Substitutions in a nanobody against a bacterial dioxygenase domain

The target is a gammaproteobacterial protein containing a prolyl 4-hydroxylase alpha subunit Fe(2+) 2OG dioxygenase domain.

Target sequence: MPANVKTRILFRSKHLNLYLVRYPEGHKVGPHLDMISEGRLYKLNCVLVKPKAGGEFSCEKNIFNLFGRVYLFRPDLYQHRVSKIERGSRWLLSFSLNTPGAGEPA

The site combines beta strands with neighbouring loops, and the binder is a 124-residue nanobody.

Starting sequence: QVQLQESGGGLVQPGSSLRLSCAASGFTFDDYAMHWVRQAPGKGPEWVSSIDMFGGIKNYATSVKGRFSISRDNPSKTLYLQMNSLRPEDSAVYYCARTDDPDVYHDDIEYDYRGQGTQVTVSS

In silico complex, binder last:
């Protein structure tokens, strides 16, 4: 049966995280926001290996998108999803940065 | 062995509050996002809430937003769910859950690691 998601933590802190993640065949992520209590959340996702079918990322608004391989976006502001991986695996290098938001507007 | 043990459920009236706890052992709790899932009789599991490894990113099902609050205490290896303004439709067995996915949204991933659950019954 399909293997679970595998994650390797390359760097982890309160504000900056770097993960290497393998998403197996059959995996999907429905439309959602990443809810945070304060500040701003930025995510830079680098698709190292695309699956042979499916597993496509989409977001309402990206800061930039480089050839469907590198996405910079605000997951706390814009809905995003990944379609079902129909064949193969998706390997992702993911950076997240949570900037402090003391005194900043919502 | 991964072990998760939920507690804090009970029988309460609508509008009441309850605080659920989940004690974790057998794994490095600090390295995993954690989730609450509930299951009412005759229904499939329903995702309730998720929290990242540091507690900075939290997600909630639409049905509980504004009423429920997820938190964690990494030194004590404990996950919490504060449930306020409880309604009869919140009645379910509540489970804490772990996956290997670092994302805090967990709509479509199997709950391979969960405890025995704690019963919450909201009845007038």
């Amino acid at each position: 049966m399909p293997a679970n998601v595998k994650t390797r933590i390359l760097f982890r802190s309160k504000h900056l995280n770097l993960y290497l993640v393998r998403y197996p065949e059959g995996h999907k992520v429905g439309p959602h926001l990443d809810m945070i209590s304060e500040g701003r959340l930025y995510k830079l996702n680098c698709v190292l290996v695309k699956p042979k079918a499916g597993g496509e990322f989409s977001c309402e608004k990206n800061i930039f998108n480089l050839f469907g391989r590198v996405y910079l976006f605000r997951p706390d502001l814009y809905q995003h999803r990944v379609s079902k991986i129909e064949r193969g695996s998706r390997w992702l290098l993911s950076f997240s940065l949570n900037t402090p938001g003391a005194g900043e507007p919502a | 062995q991964v072990q998760l043990q939920e507690s804090g459920g009970g029988l309460v009236q609508p509008g009441s509050s309850l605080r659920l706890s989940c004690a974790a052992s057998g794994f490095t709790f600090d390295d995993y996002a954690m989730h609450w899932v509930r299951q009412a009789p005759g229904k499939g599991p329903e995702w309730v809430s998720s929290i990242d490894m540091f507690g900075g990113i939290k997600n909630y099902a639409t049905s509980v937003k504004g009423r429920f609050s997820i938190s964690r205490d990494n030194p004590s290896k404990t996950l919490y769910l504060q449930m306020n303004s409880l309604r009869p439709e919140d009645s379910a067995v509540y489970y804490c859950a772990r996956t290997d996915d670092p994302d805090v949204y967990h709509d479509d991933i199997e709950y391979d690691y969960r405890g025995q659950g704690t019963q919450v019954t909201v009845s007038s």

Numbering runs sequentially along each chain, without an antibody scheme, and residues are the binder's unless marked as the target's. Every structure and binding effect here is computed rather than measured. Each mutant is compared with the parent sequence, meaning the best design so far.

Q: Is p.Phe54Val/p.Gly56Asn/p.Glu110Val a predicted improvement over the starting sequence?

A: Yes, and it becomes the parent sequence. In CDR2, Val54 keeps only the contact with target Arg12, while Asn56 hydrogen-bonds to the target's Lys14 backbone and meets its Asn98. In CDR3, Val110 grazes target Met1, and Asp103 trades a like-charged neighbour, target Asp34, for a hydrogen bond to target Tyr23. Any of these may contribute.

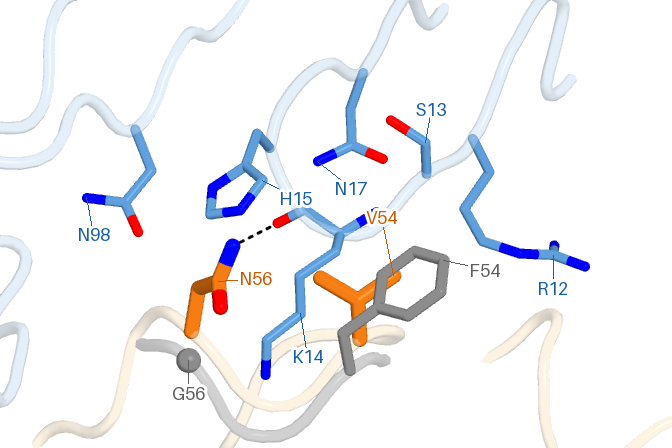
Substitutions p.Phe54Val/p.Gly56Asn near target Arg12, Lys14 and Asn98, with old side chains gray, new ones orange and target residues blue. These views use one predicted model apiece and draw its polar contacts as dashes; the description keeps to bonds found in a majority of the models.

Q: True or false: with p.Asn56Leu/p.Asn59His/p.Pro102Ala, predicted binding weakens.

A: True. Leu56 touches target Ile36, but its hydrocarbon side chain cannot hydrogen-bond to target Lys14. His59 in CDR2 loses the bond to the target's Met35 backbone, and Ala102 in CDR3 leaves target Val21. New contacts, including a salt bridge from Asp103 to target Lys43, apparently fail to compensate.

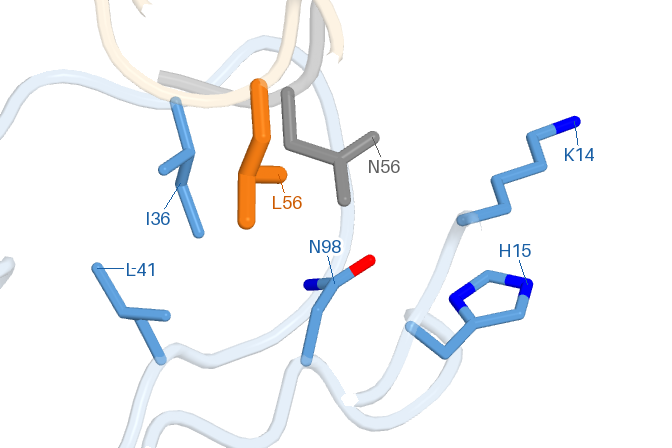
Substitution p.Asn56Leu near target Lys14, Ile36 and Asn98.

Q: Which direction does predicted affinity move with p.Tyr105Thr/p.Asp112Glu?

A: Downward. In CDR3, Thr105 still meets target His32 and adds target Val29, while Glu112 only brushes target Asn4. An aromatic ring may suit the histidine better than a small branched side chain does.

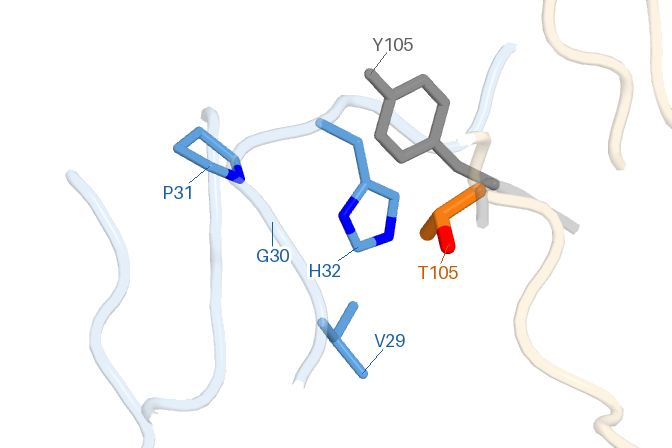
Substitution p.Tyr105Thr near target Val29 and His32.

Q: Does p.Asp100Gly/p.Asp103Gly hurt predicted binding?

A: Yes, severely, and no reliable pose emerges. In the parent sequence, the backbone of Asp100 bonds to target Thr7, and Asp103 bonds to target Tyr23. Glycines remove both side chains and probably loosen CDR3.

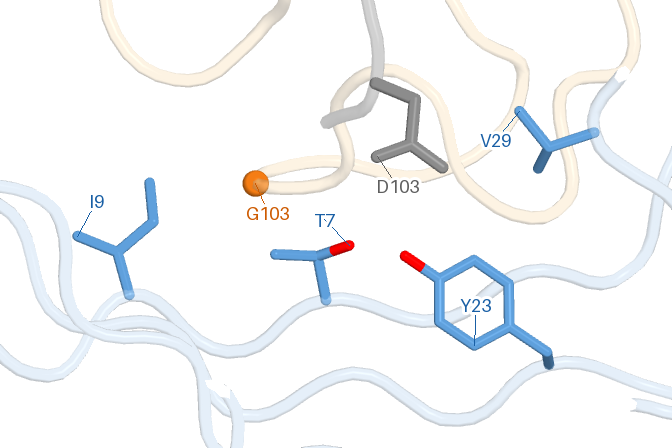
Substitution p.Asp103Gly laid onto the parent pose, near target Thr7 and Tyr23.

Q: Is p.Asp31Ser/p.Asn56Leu/p.Pro102Lys expected to improve on the parent sequence?

A: No, it is a large step backward. Ser31 in CDR1 gives up the salt bridge to target Arg12, and Leu56 loses the bond to target Lys14. Lys102 leaves the target's Tyr19 and Val21, a hydrophobic patch that likely prefers proline, and the Asp100 backbone releases target Thr7.

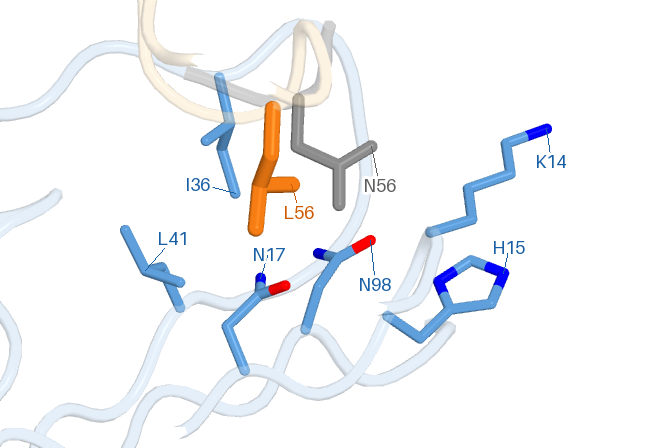
Substitution p.Asn56Leu near target Lys14, Asn17, Ile36 and Asn98.

Q: True or false: with p.Tyr105Gln/p.Asp108Trp, the modelled nanobody no longer binds as well.

A: True, it is predicted to bind less well. Gln105 lies against target Val29 and His32, and Trp108 in CDR3 exchanges a faint touch on target Lys28 for packing against target Gly26 and His27. These contacts do not explain the decline.

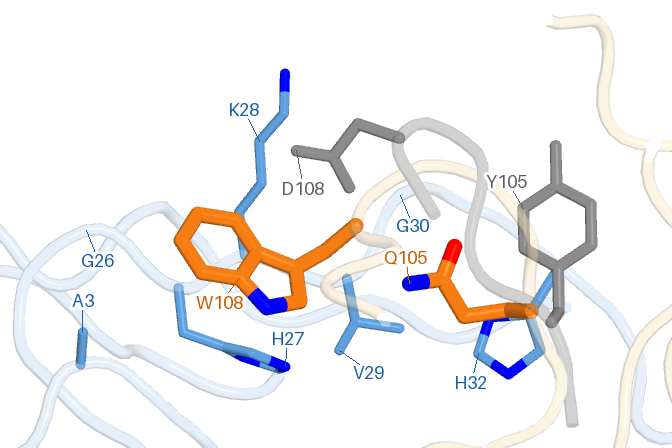
Substitutions p.Tyr105Gln/p.Asp108Trp near target His27, Lys28 and His32.

Q: Where does computed affinity go with p.Ile57Met/p.Asp107Asn/p.Asp112Gly?

A: Sharply downward, with no dependable placement. Ile57 in CDR2 normally rests on target Asp34 and Leu41, while neither CDR3 aspartate has a steady partner. Altered packing or loop shape could be responsible.

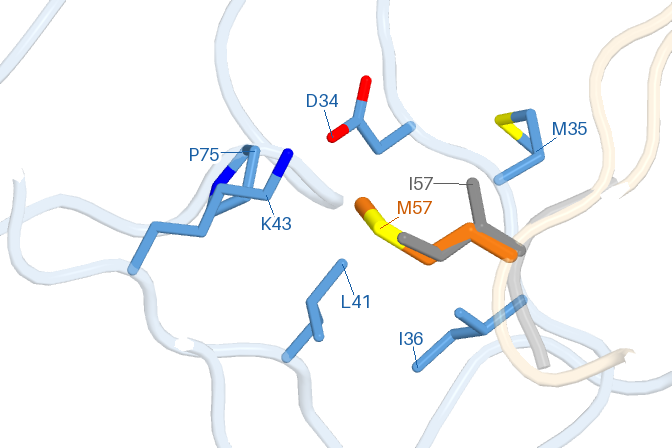
Substitution p.Ile57Met laid onto the parent pose, near target Asp34 and Leu41.

Q: Does p.Asn59Ile/p.Tyr105His harm modelled binding?

A: Yes, it does. Isoleucine lacks the amide with which Asn59 bonds to the target backbone at Leu33 and Met35. His105 meets target Val29 instead of target His32. Either change may outweigh a new bond from Asp101 to target Tyr23.

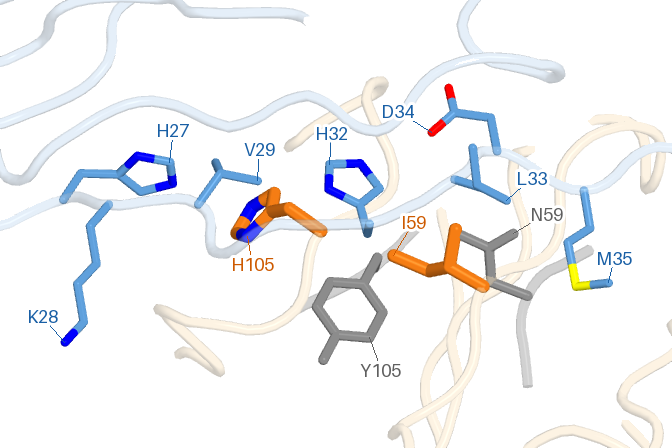
Substitutions p.Asn59Ile/p.Tyr105His near target Val29, His32, Leu33 and Met35.

Q: Is p.Asp30Asn/p.Asn59Tyr/p.Val110Pro an improvement in predicted binding?

A: No, it is far worse, and its pose is uncertain. Asp30 in CDR1 and Val110 only skim the target in the parent sequence, whereas Asn59 holds its backbone. Tyrosine may be too bulky there, though the lost charge or the proline could also matter.

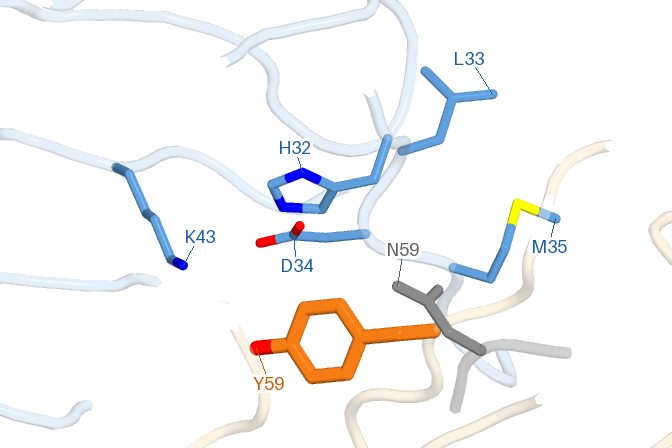
Substitution p.Asn59Tyr near target Leu33 and Met35.

Q: True or false: p.Asp31Thr/p.Ile57Leu/p.Asp100Leu is expected to bind less well.

A: True, by a wide margin, and no convincing complex appears. Thr31 lacks the charge that pairs with target Arg12, Leu57 reshapes the side chain facing target Leu41, and Leu100 replaces a polar residue beside target Thr7. Their effects cannot be separated.

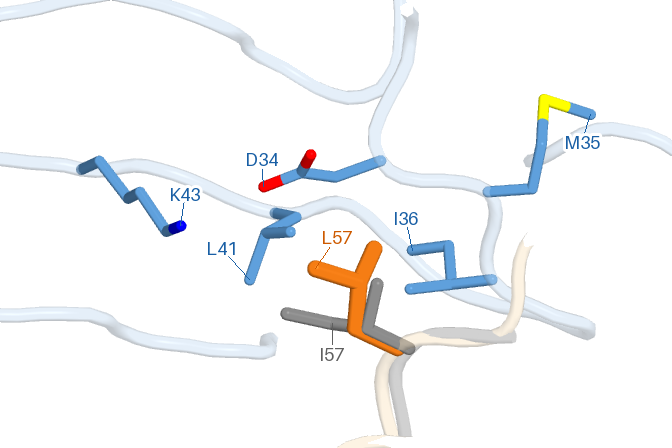
Substitution p.Ile57Leu laid onto the parent pose, near target Asp34 and Leu41.

Q: Which way does predicted affinity move with p.Asp100His/p.Asp101Met/p.Asp108Ser?

A: Downward. His100 keeps the backbone bond to target Thr7. Met101 still meets target Val5 but loses the hydrogen bond to target His27, and Ser108 touches target Lys28 without an opposing charge. This stretch of CDR3 may be better left acidic.

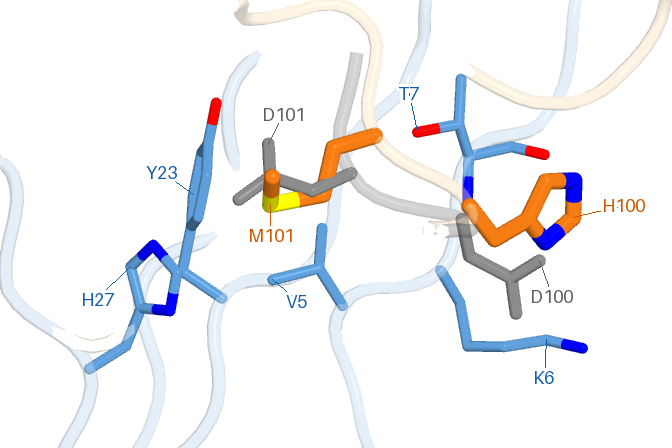
Substitutions p.Asp100His/p.Asp101Met near target Val5, Thr7 and His27.

Q: Does p.Asp31Glu/p.Pro102Asn hurt computed binding?

A: Yes, greatly. Glu31 keeps its charge yet loses the salt bridge to target Arg12, suggesting that length matters. Asn102 bonds to target Thr7 but abandons target Tyr19 and Val21. Asn56 and Asp100 also lose their hydrogen bonds.

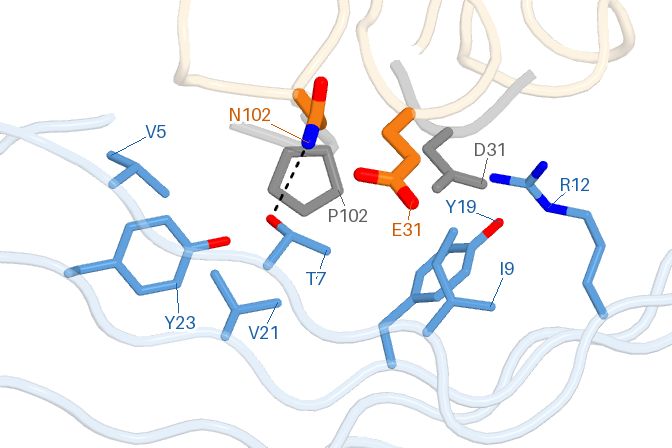
Substitutions p.Asp31Glu/p.Pro102Asn near target Thr7, Arg12, Tyr19 and Val21.

Q: Is p.Tyr105Asn/p.His106Leu predicted to outdo the parent sequence?

A: No, it is a step backward. Residue 105 shifts from target His32 to target Val29, and Leu106, replacing a CDR3 residue with no steady partner, scarcely reaches that histidine. Asn59 also loses its bond to target Leu33, so the hold on this loop may be looser.

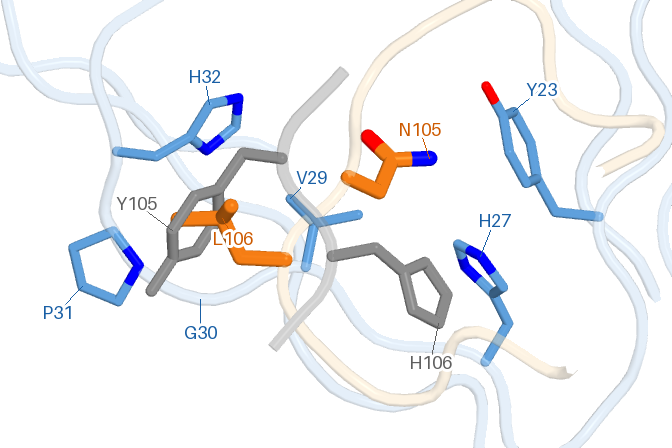
Substitutions p.Tyr105Asn/p.His106Leu near target Val29 and His32.

Q: True or false: with p.Asn56Glu/p.Tyr105Val/p.His106Tyr, modelled binding declines.

A: True. Glu56 bonds to target Asn98 in place of target Lys14, Val105 offers target His32 a smaller surface, and Tyr106 finds no lasting contact. The missing ring at 105 is again a plausible cause, though not an isolated one.

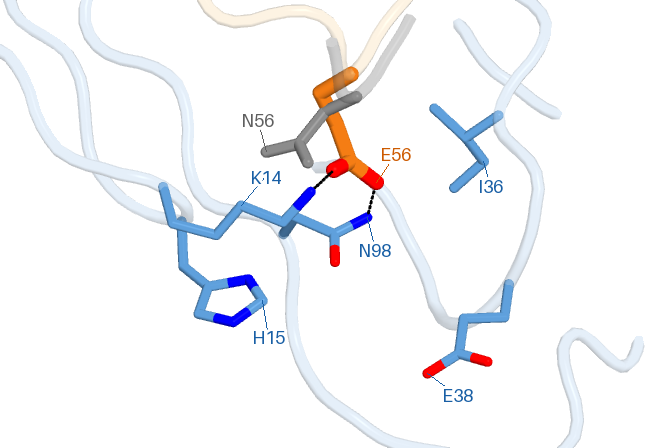
Substitution p.Asn56Glu near target Lys14 and Asn98.

Q: Which direction does expected affinity take with p.Met53Phe/p.Val54Ile?

A: Upward, and this mutant becomes the parent sequence. Phe53 in CDR2 keeps methionine's contacts with target Ile9 and Tyr19 and adds target Arg12 and Asn17, so a flat ring may cover these strands better. Ile54 stays on target Arg12, while Asn56 switches its bond from target Lys14 to target Asn98.

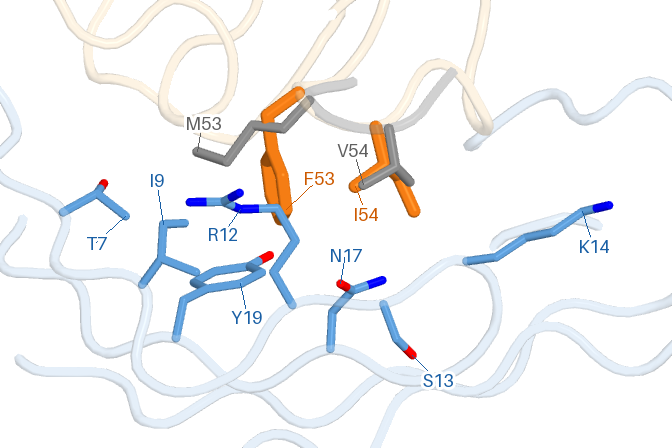
Substitutions p.Met53Phe/p.Val54Ile near target Ile9, Arg12, Asn17 and Tyr19.

Q: Does p.Phe53Leu/p.Asn59Trp damage predicted binding?

A: Yes, badly, leaving no trustworthy pose. Leu53 removes the ring lying across the target's strands, and Trp59 puts bulk where a small amide bonds to the target backbone. Both could contribute.

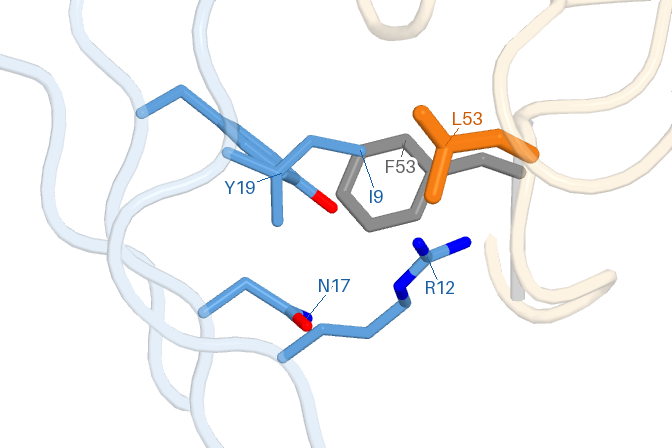
Substitution p.Phe53Leu near target Ile9, Arg12, Asn17 and Tyr19.

Q: Is p.Ile54Val/p.His106Gly a computed improvement over the parent sequence?

A: Yes, and both substitutions are carried forward. Val54 only brushes target Arg12, Ser13 and Asn17, where isoleucine leans on the arginine, and residue 106 has no steady contact before or after. The contacts do not explain the gain, although glycine might let CDR3 settle differently.

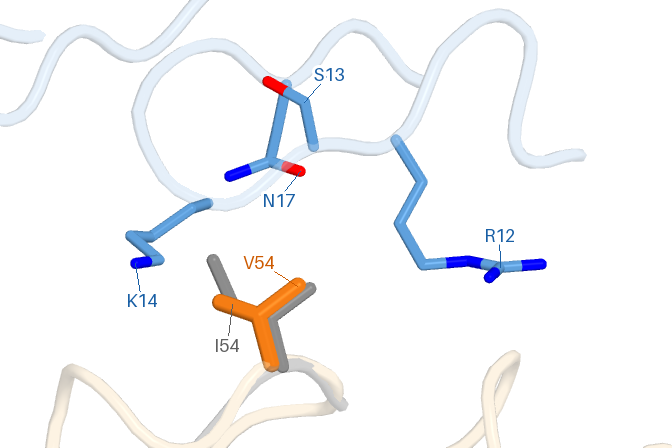
Substitution p.Ile54Val near target Arg12, Ser13 and Asn17.

Q: True or false: p.Val54Gln/p.Asn56Lys/p.Val104His lowers predicted affinity.

A: True, steeply. Gln54 adds hydrogen bonds to target Ser13 and Asn17, Lys56 keeps the bond to target Lys14, and His104 in CDR3 reaches target Val29. However, Asp30 loses the salt bridge it makes to target Arg12 in the parent sequence, Asp31 leaves target Ile9, and Asp103 approaches the like-charged target Asp34. These costs may outweigh the local gains.

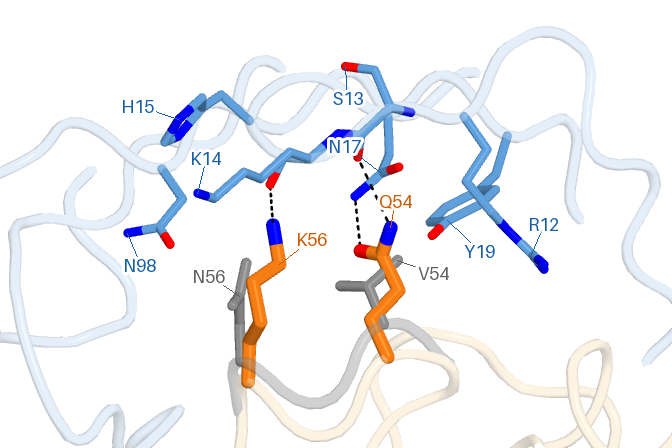
Substitutions p.Val54Gln/p.Asn56Lys near target Arg12, Ser13, Lys14 and Asn17.

The best design differs from the start by p.Met53Phe/p.Phe54Val/p.Gly56Asn/p.His106Gly/p.Glu110Val. Its predicted binding is far better, and its interface is modelled with moderate confidence.

Final sequence: QVQLQESGGGLVQPGSSLRLSCAASGFTFDDYAMHWVRQAPGKGPEWVSSIDFVGNIKNYATSVKGRFSISRDNPSKTLYLQMNSLRPEDSAVYYCARTDDPDVYGDDIVYDYRGQGTQVTVSS

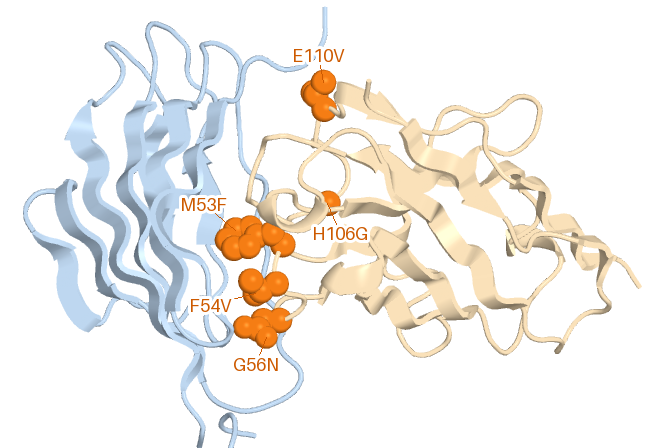
The whole final complex, with the target pale blue, the binder pale orange and side chains that differ from the start as orange spheres.

What, then, does this target want? Because the substitutions come in groups, each preference is an inference. Against the target's strands, the predictions favor an aromatic Phe53, a compact, nonpolar Pro102, and short acids at 30 and 31 to pair with target Arg12. Along its loops, they favor small amides at 56 and 59 to bond with backbone, a branched Ile57 beside the backbone pairing of Lys58 with target Met35, and Tyr105 against target His32. Aspartates at 100, 101, 103 and 108 suit target Thr7, His27, Tyr23 and Lys28 respectively, with modest Val54 and flexible Gly106 at the margins.

The predictions disfavor bulk at 59, replacing Asp31, Pro102 or Tyr105, stripping the contacting acids from CDR3, and pushing Asp103 toward target Asp34. They give little reward for new contacts that come at the expense of this network.